# Fitting a nanobody to a cyclic nucleotide-binding domain protein

How does a binder cover hydrophobic side chains while accommodating the charges and backbone groups beside them? Burying nonpolar surface is generally favorable, but taking water away from a polar group has a cost unless a new partner replaces it. A site on a cyclic nucleotide-binding domain-containing protein from Ignavibacteriota poses this problem.

Target sequence: MSSMNFFKKDQIITAEGEKANNIFVLVDGKVGIFKKNKKISEFSKPGEIFGELSMILNRPRNATIKAITDCNLLSIEGQLDELIKLYPDISKKLIKTLAERLSDSVE

Starting nanobody sequence: EVQLVESGGGLVQPGGSLTLSCAASGFTISDYNLAWYRQAPGKKRELVAYILSDGNAFYMKSVKGRFTISRDNAKNSVYLQMNSLRAEDTAVYYCAALDINFYVRYWGQGTLVTVSS

Co-folded model of the target and the binder:
Amino acid sequence: MSSMNFFKKDQIITAEGEKANNIFVLVDGKVGIFKKNKKISEFSKPGEIFGELSMILNRPRNATIKAITDCNLLSIEGQLDELIKLYPDISKKLIKTLAERLSDSVE
Amino acid sequence: EVQLVESGGGLVQPGGSLTLSCAASGFTISDYNLAWYRQAPGKKRELVAYILSDGNAFYMKSVKGRFTISRDNAKNSVYLQMNSLRAEDTAVYYCAALDINFYVRYWGQGTLVTVSS
């Protein structure tokens, strides 16, 4: 199931510990990443993907994501096989995102 | 030399329908995501509908079920079919082309849609 969601500044997009299997793609605006109420990062680049670990690994959300500004997100619910079959452009972006994150962490 | 040109706007009664067209020239749309935005007087521009290069479409909540975005790569065009129009849909509608990184590269000049008795 796919949708476009608008979040006002300060709205919670995902909560740490939630069980969910949707991913988000940032279209515009800024989101913050929080663990134990402490901001650890933020995303403001269009096309950033988040929430993927819960869908891919079947785990609860590992962080809270909150709108820092008003923002629009694409939301895609489902399993990995469905994402690859039905959303090839998003799947390519996700693979690149994961590869970049891995590259940045291997020194 | 690159242009996106919207057409099909006009005056329509509540409950009516319009089809907006956006013709691209100077580039081919096949590698782009495409979107329709709108801006009502005194309000911020808002994203209305979004279609990926693979054909998957996304809609803002208030228009889902009433509006349909489509693309025709052979005609280098994107469309917005608007049904069951309401006064709140009154706005200037802009088409946009976004690259694979979701950055807007081109904007149209806009077409006015007025929904009024």
């Amino acid at each position: 199931m796919s949708s476009m969601n608008f979040f006002k500044k300060d709205q919670i997009i995902t909560a740490e510990g939630e069980k969910a299997n949707n991913i988000f793609v940032l279209v515009d605006g800024k989101v913050g990443i929080f663990k134990k109420n402490k901001k650890i990062s933020e995303f403001s680049k269009p096309g950033e993907i988040f929430g993927e670990l819960s869908m891919i690994l079947n785990r609860p959300r590992n962080a809270t994501i909150k709108a820092i500004t008003d923002c629009n997100l694409l939301s895609i619910e489902g399993q990995l096989d469905e994402l690859i079959k039905l959303y090839p452009d998003i799947s390519k972006k996700l693979i690149k995102t994961l590869a970049e994150r891995l590259s940045d962490s291997v020194e | 030399e690159v242009q996106l040109v919207e057409s099909g706007g006009g005056l329509v009664q509540p409950g009516g329908s319009l089809t907006l067209s956006c013709a691209a020239s100077g580039f081919t749309i096949s590698d782009y995501n495409l979107a329709w935005y709108r801006q009502a007087p005194g309000k911020k521009r808002e994203l209305v509908a979004y279609i990926l290069s693979d054909g998957n479409a996304f809609y803002m909540k208030s228009v889902k079920g009433r509006f349909t975005i489509s693309r025709d790569n052979a005609k280098n065009s994107v469309y917005l079919q608007m049904n069951s129009l309401r006064a709140e849909d009154t706005a200037v509608y802009y088409c946009a082309a976004l690259d694979i990184n979701f950055y807007v590269r081109y904007w149209g000049q806009g077409t006015l849609v007025t929904v009024s008795s």

Numbering is sequential along each chain and follows no antibody scheme. At the start, the binder's CDR2 loop meets the target's N-terminus, strand residues V27 and L74, and the largely helical stretch from L86 to I90. CDR3 lies against target V25, P46 and G47.

All structures and binding effects here are computed predictions, not experimental measurements. Each candidate is made from, and compared with, the parent sequence, meaning the best design so far. Changes are always to the binder.

## The CDR2 and CDR3 contact surfaces

Binder N101, in CDR3, only grazes target P46, G47 and K93. What does N101Y do?

Prediction: The change is predicted to diminish binding and is dropped. The tyrosine brushes the same residues plus target K96, so it probably adds bulk without finding a snug fit.

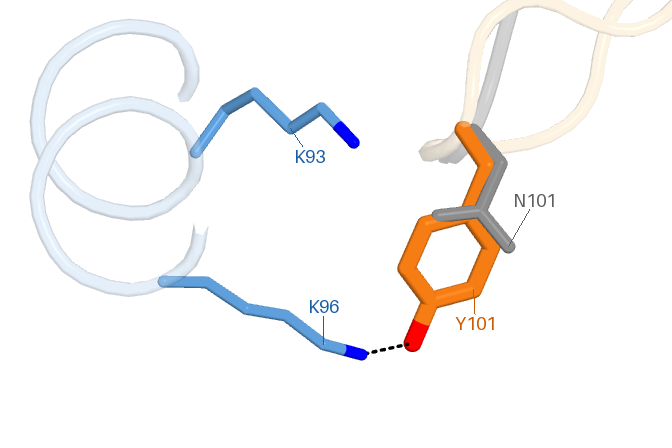
N101Y near target K93 and K96, with the old side chain gray, the new one orange and target residues blue. These views use one predicted model apiece and draw its polar contacts as dashes; the text counts only contacts that most of the models share.

Binder F58, in CDR2, rests against target S2, S3, L74, I76 and Y87. How does F58V fare?

Prediction: It is predicted to be severely damaging, and the parent sequence stays. No reliable bound arrangement emerges. Valine is hydrophobic too, but is probably too short to span the surface that the ring covers.

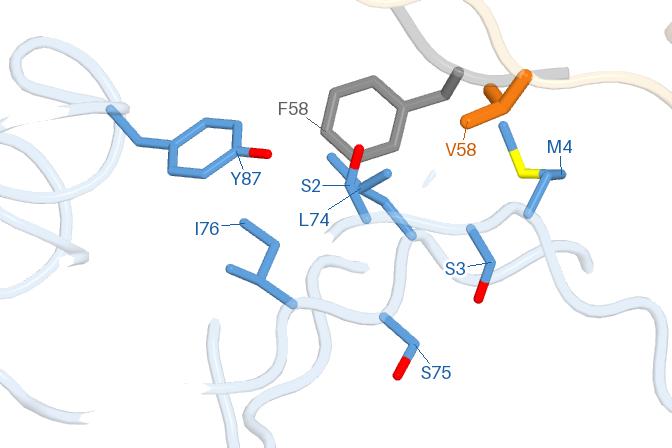
F58V with target S2, S3, M4, L74, I76 and Y87.

Binder L52, also in CDR2, leans on target I90. What follows from L52M?

Prediction: The change is predicted to be neutral, and leucine is retained. Methionine also reaches I90, suggesting that either medium-sized nonpolar side chain can serve here.

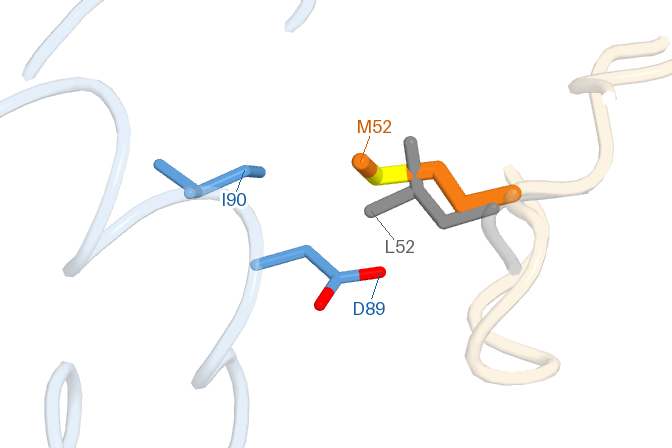
L52M beside target D89 and I90.

In CDR3, binder F102 covers target V25, P46 and G47. What happens when F102Y adds a hydroxyl?

Prediction: It is predicted to be harmless but brings no gain, so it is not kept. Tyrosine covers the same residues, presumably because the ring does the work in both cases.

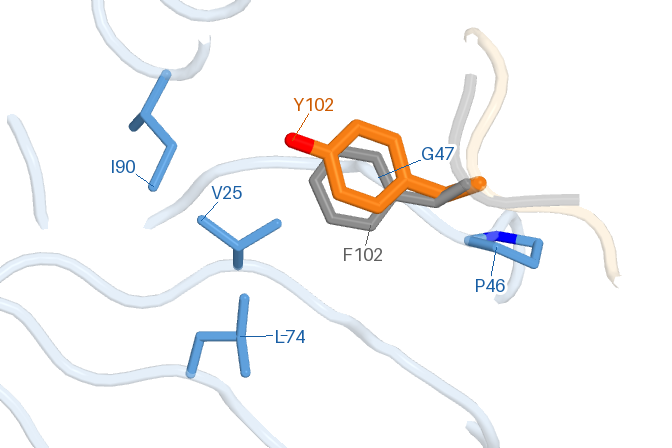
F102Y with target V25, P46, G47, L74 and I90.

What if F102N replaces that ring over target V25, P46 and G47 with a small amide?

Prediction: This candidate is expected to be a weaker binder, and F102 remains. Asparagine keeps P46 and G47 and hydrogen-bonds to the backbone of target L26, but loses V25. The polar bond apparently does not repay the lost nonpolar coverage.

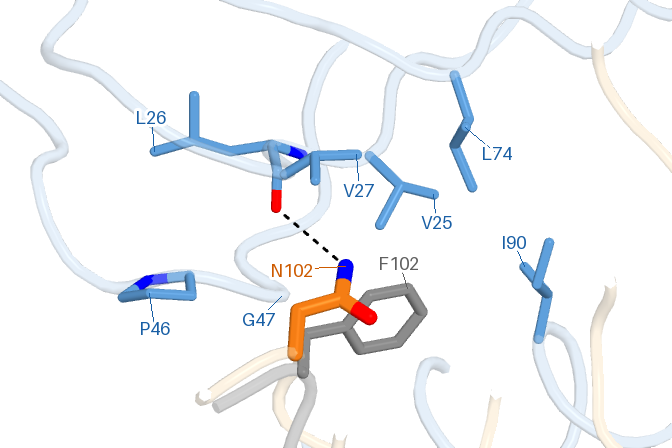
F102N near target V25, L26, P46 and G47.

## The helical edge and surrounding loops

Binder D54, in CDR2, touches target P88 and D89 and forms backbone-mediated hydrogen bonds with D89, despite their shared negative charge. Binder N101 grazes target P46, G47 and K93, while V104 in CDR3 has no lasting contact. What do D54E, N101Y and V104E do together?

Prediction: The combination is predicted to be advantageous and becomes the parent sequence. E54 lies against target Y87 and D89, still near the like charge but without those hydrogen bonds. Y101 skims target K92 and K96, and E104 finds no steady partner.

Elsewhere, binder Y37 gains packing and a hydrogen bond with target D28, and binder L52 reaches target Y87. Binder K64 loses its bond to the target S2 backbone, and F102 loses target V25 and P46. The interface seems to settle differently, and no single change can take the credit. Since N101Y alone is unfavorable, its companions may either outweigh it or alter its surroundings.

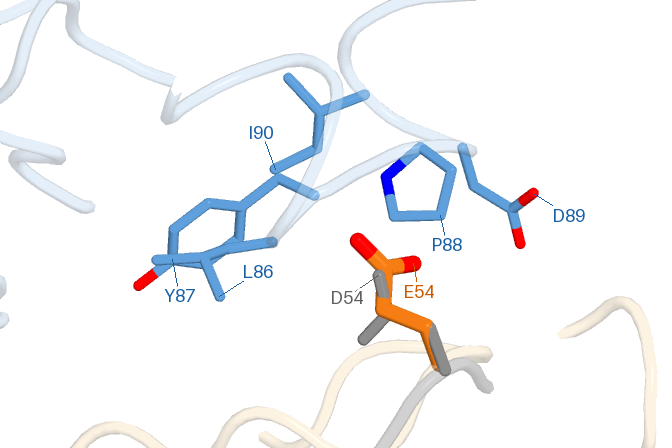
D54E beside the target stretch from L86 to I90.

Binder N56, in CDR2, sits against target Y87. What is the effect of lengthening it with N56Q?

Prediction: The change is predicted to be harmful and is set aside. Glutamine still meets Y87, and binder I100 and Y101 gain packing on target D89 and K92 respectively, but binder F58 loses target I76. The longer amide may nudge CDR2 out of position.

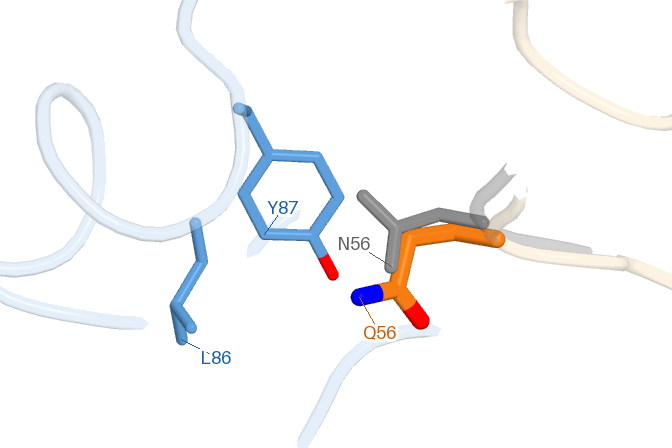
N56Q next to target L86 and Y87.

Binder N33, in CDR1, has no steady contact, E54 meets target Y87 and D89, and L98, in CDR3, lightly brushes target P46. How does a candidate with N33D, E54D and L98P compare?

Prediction: The set is predicted to be tolerated, without improvement, so the parent sequence stands. D33 forms a salt bridge with target K93 but also approaches the negative D89. D54 contacts target P88 and D89 and bonds to the D89 backbone, while P98 settles on P46. Attraction and repulsion may roughly cancel, though nearby CDR2 packing shifts as well.

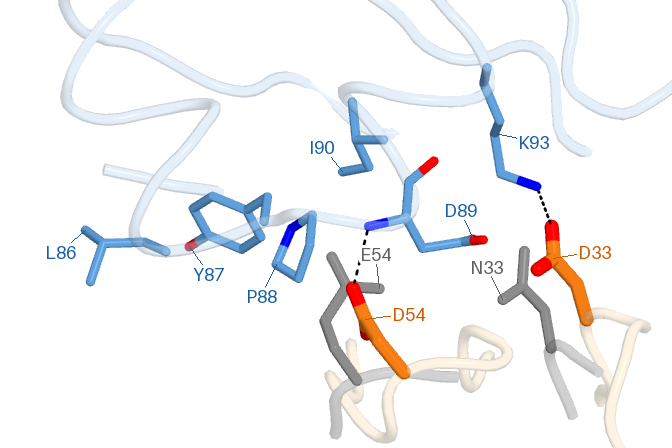
E54D and N33D with target Y87, P88, D89 and K93.

Binder S53 hydrogen-bonds to target D89, and E54 meets target Y87 and D89. In CDR3, binder R105 forms a salt bridge with target D28, bonds to the V27 backbone and touches P46. What comes of S53Y, E54N and R105S?

Prediction: The candidate is expected to be a much weaker binder and is discarded. It cannot be placed on the target with confidence. Disrupting polar anchors in both loops is a plausible cause, but their separate roles are unresolved.

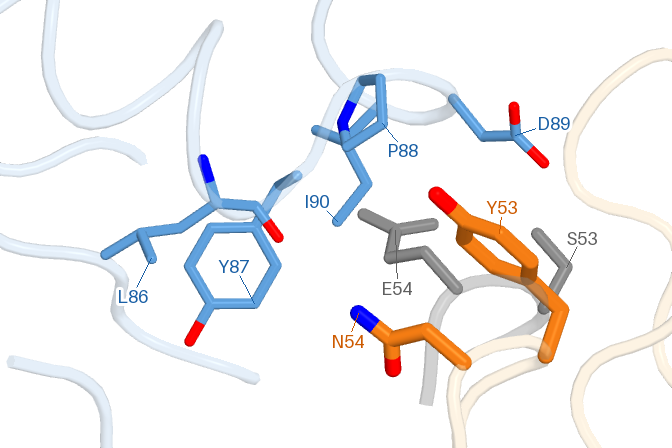
E54N and S53Y near target L86 through I90.

Binder E54 lies against target Y87 and D89, binder N56 meets Y87, and I100 in CDR3 just reaches target K93. What about E54Y, N56M and I100Q?

Prediction: Together they are predicted to be strongly deleterious, and none is kept. Y54 spreads over target L86 through D89 and bonds to the L86 backbone, M56 keeps Y87, and Q100 has no stable contact. Binder F102 gains target P46 and G47, but Y37 loses its packing on target D28, and R105 loses both its D28 salt bridge and P46. The local gains may come at the expense of the D28 region.

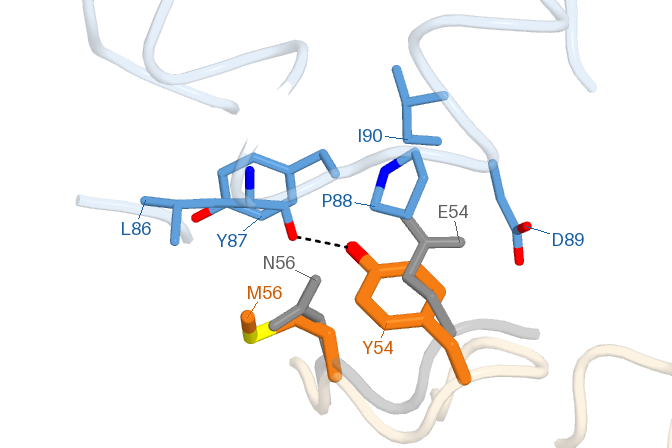
E54Y and N56M alongside target L86 through I90.

Binder E54 contacts target Y87 and places a negative charge near target D89. What does removing that charge with E54F do?

Prediction: It is predicted to diminish binding, so glutamate stays. The ring lies on target P88 and D89, and binder S53 gains a backbone hydrogen bond to D89. These contacts do not explain the decline. Perhaps this position suits a well-hydrated acid better than a hydrophobic group.

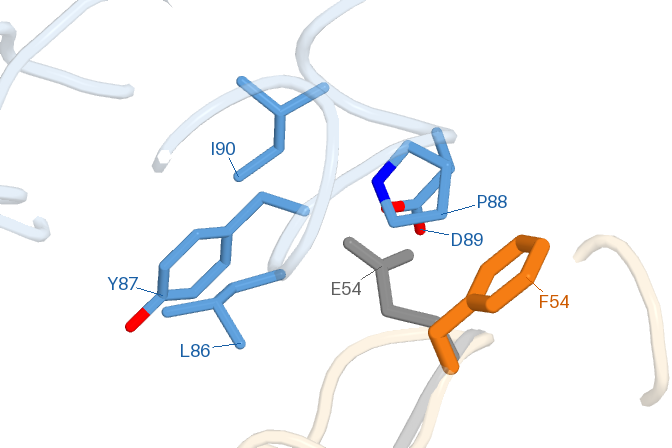
E54F with target Y87, P88 and D89.

## CDR1 and the strand-facing side of CDR2

Binder L34, in CDR1, makes no sustained contact with the target. What happens when L34G removes its side chain?

Prediction: The change is predicted to be beneficial and enters the parent sequence. Glycine makes no steady contact either, but binder Y101 now rests on target K93. The effect is presumably indirect, perhaps through altered loop positioning. This position usually points into a nanobody's core, so folding stability would need a separate check.

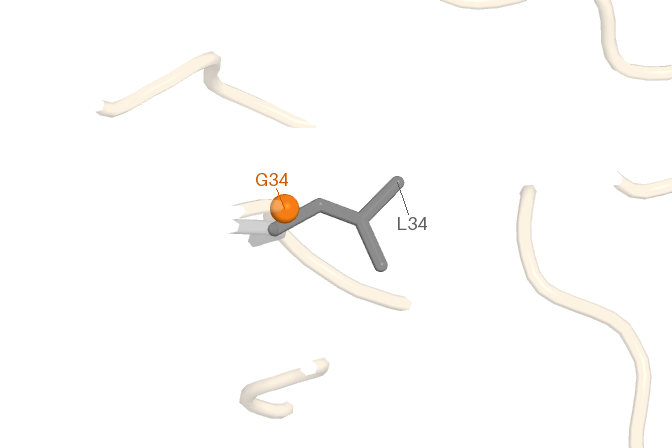
L34G, with no target residue close enough to be drawn.

Binder S53 bonds to target D89, F58 covers target S2, S3, M4, L74 and I76, and neighboring binder Y59 grazes M4. How do S53H, F58Y and Y59V fare?

Prediction: They are predicted to be very harmful and are not carried forward. H53 touches D89 without the hydrogen bond, Y58 bonds to S2 but loses I76, and V59 has no steady contact. Binder K44 also loses a salt bridge with target D70, while Y50 and N56 release target L74 and Y87 respectively. Larger groups at 53 and 58 may displace the binder, though no change is isolated.

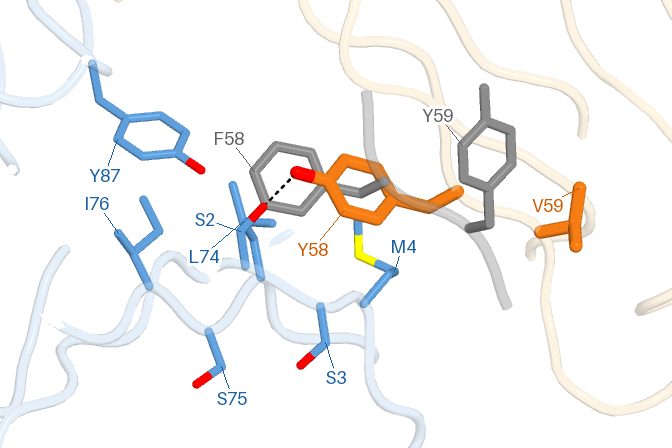
F58Y and Y59V near target S2, S3, M4, L74 and I76.

Binder E54 now contacts target Y87, P88 and D89 and bonds to the D89 backbone. Binder F58 spans the target's N-terminus, L74 and I76, and Y101 lies along target K93 and K96. What results from E54L, F58T and Y101R?

Prediction: A weaker binder is expected, leaving the parent sequence in place. L54 retains only P88, T58 only S2 and S3, and R101 merely brushes K93. New packing by binder Y50 and M60 on target M4 apparently cannot compensate. Lost ring surface and a positive charge near the target's lysines could both contribute.

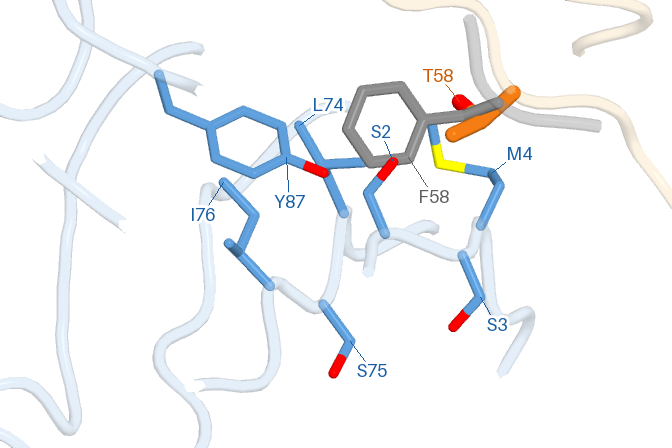
F58T with target S2, S3, M4, L74 and I76.

## CDR3 between the P46 loop and the helix

Binder I100 makes only glancing contact with target D89 and K93. What does the isomeric change I100L do?

Prediction: It is predicted to diminish binding sharply, and isoleucine stays. Leucine settles against D89, while binder Y50 trades target L74 for M4 and binder F58 loses target I76. Isoleucine branches closer to the backbone, which may support a loop shape that matters across the interface.

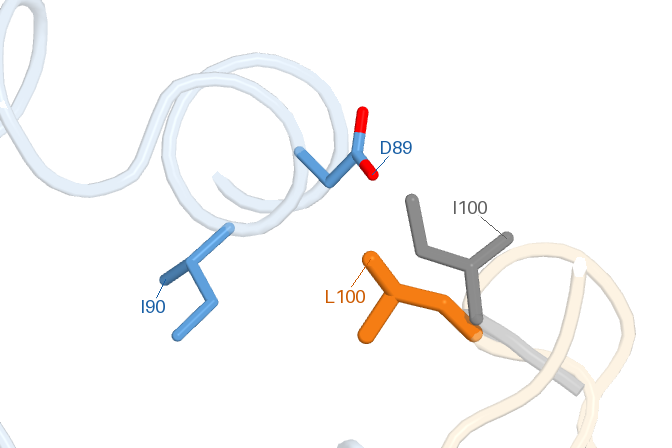
I100L beside target D89 and I90.

Binder L98 has no steady target contact in the present parent sequence. What follows from L98H?

Prediction: The change is predicted to boost binding and is carried forward. Histidine rests on target P46, plausibly because a flat ring suits proline's surface. Binder Y101, F102 and Y103 gain target K92, I90 and K96 respectively, although E54 loses target Y87 and Y103 loses target K45. Part of the benefit may come from reseating CDR3.

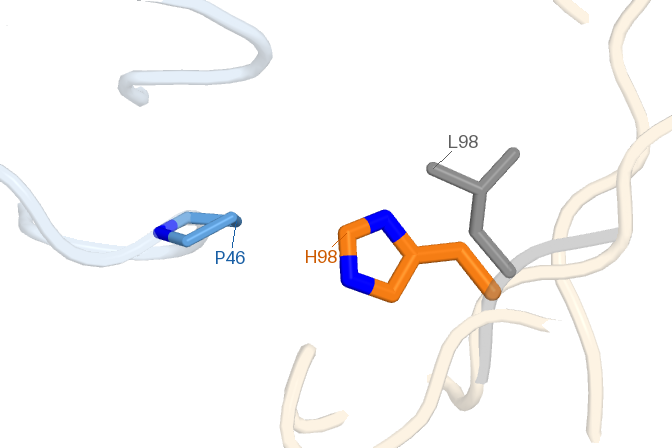
L98H next to target P46.

With H98 in place, binder I100 sits against target D89. How does I100L fare in this setting?

Prediction: It is again predicted to be damaging, though less severely, and is dropped. Leucine only skims target K93. Binder N56 loses its bond to the target L86 backbone, and Y101 and F102 lose target K92 and V25 respectively. Both leucine candidates disturb contacts elsewhere, which supports a shaping role for isoleucine.

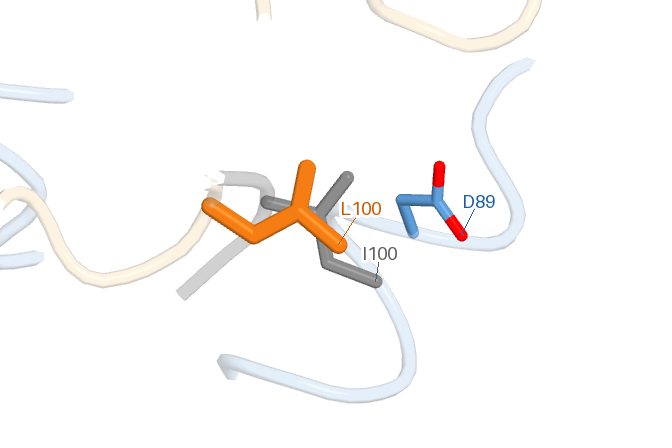
I100L beside target D89.

Binder N56 bonds to the target L86 backbone and touches Y87, and H98 rests on target P46. Binder R105 engages target D28 and the V27 backbone. What do N56S, H98W and R105K do?

Prediction: This set is predicted to be highly deleterious, and the parent sequence is retained. S56 scarcely reaches Y87, W98 only grazes V27 and P46, and K105 keeps the salt bridge but not the backbone bond. Binder F102 also loses target I90. Similar chemistry seems insufficient when reach and shape differ, but the loss cannot be assigned to one change.

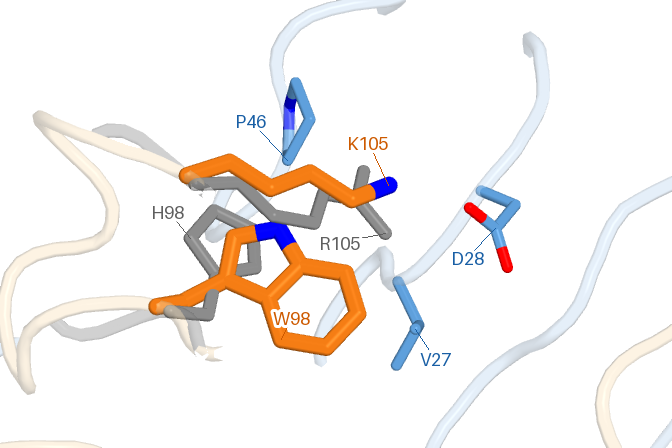
R105K and H98W with target V27, D28 and P46.

## The whole interface

The best design carries L34G, D54E, L98H, N101Y and V104E. It is expected to be a much stronger binder than the starting nanobody, and its interface is modelled with confidence.

Final sequence: EVQLVESGGGLVQPGGSLTLSCAASGFTISDYNGAWYRQAPGKKRELVAYILSEGNAFYMKSVKGRFTISRDNAKNSVYLQMNSLRAEDTAVYYCAAHDIYFYERYWGQGTLVTVSS

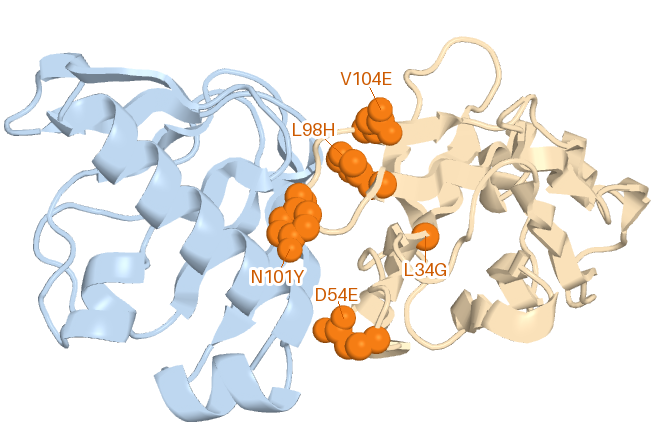
The final complex, with the target pale blue, the binder pale orange and side chains that differ from the start as orange spheres.

The predictions favor broad nonpolar coverage of the target's strands. This means phenylalanine at binder 58, over target S2 through M4 and L74, and phenylalanine or tyrosine at binder 102, over target V25, P46 and G47. Leucine or methionine at binder 52 suits target I90. In CDR3, histidine at 98 suits target P46, and isoleucine is preferred to leucine at 100. Binder Y101 lies along the helix's lysines, but is supported only in combination with other changes. Glycine at 34 appears to help indirectly.

Around this packing, the favored designs pair binder Y37 and R105 with target D28, binder S53 with target D89, and binder N56 with the target L86 backbone. They also keep an acid at binder 54 despite the nearby like charge. The predictions argue against shrinking the rings at 58 and 102, lengthening 56, making 54 hydrophobic, or giving up the polar anchors in exchange for more local contact.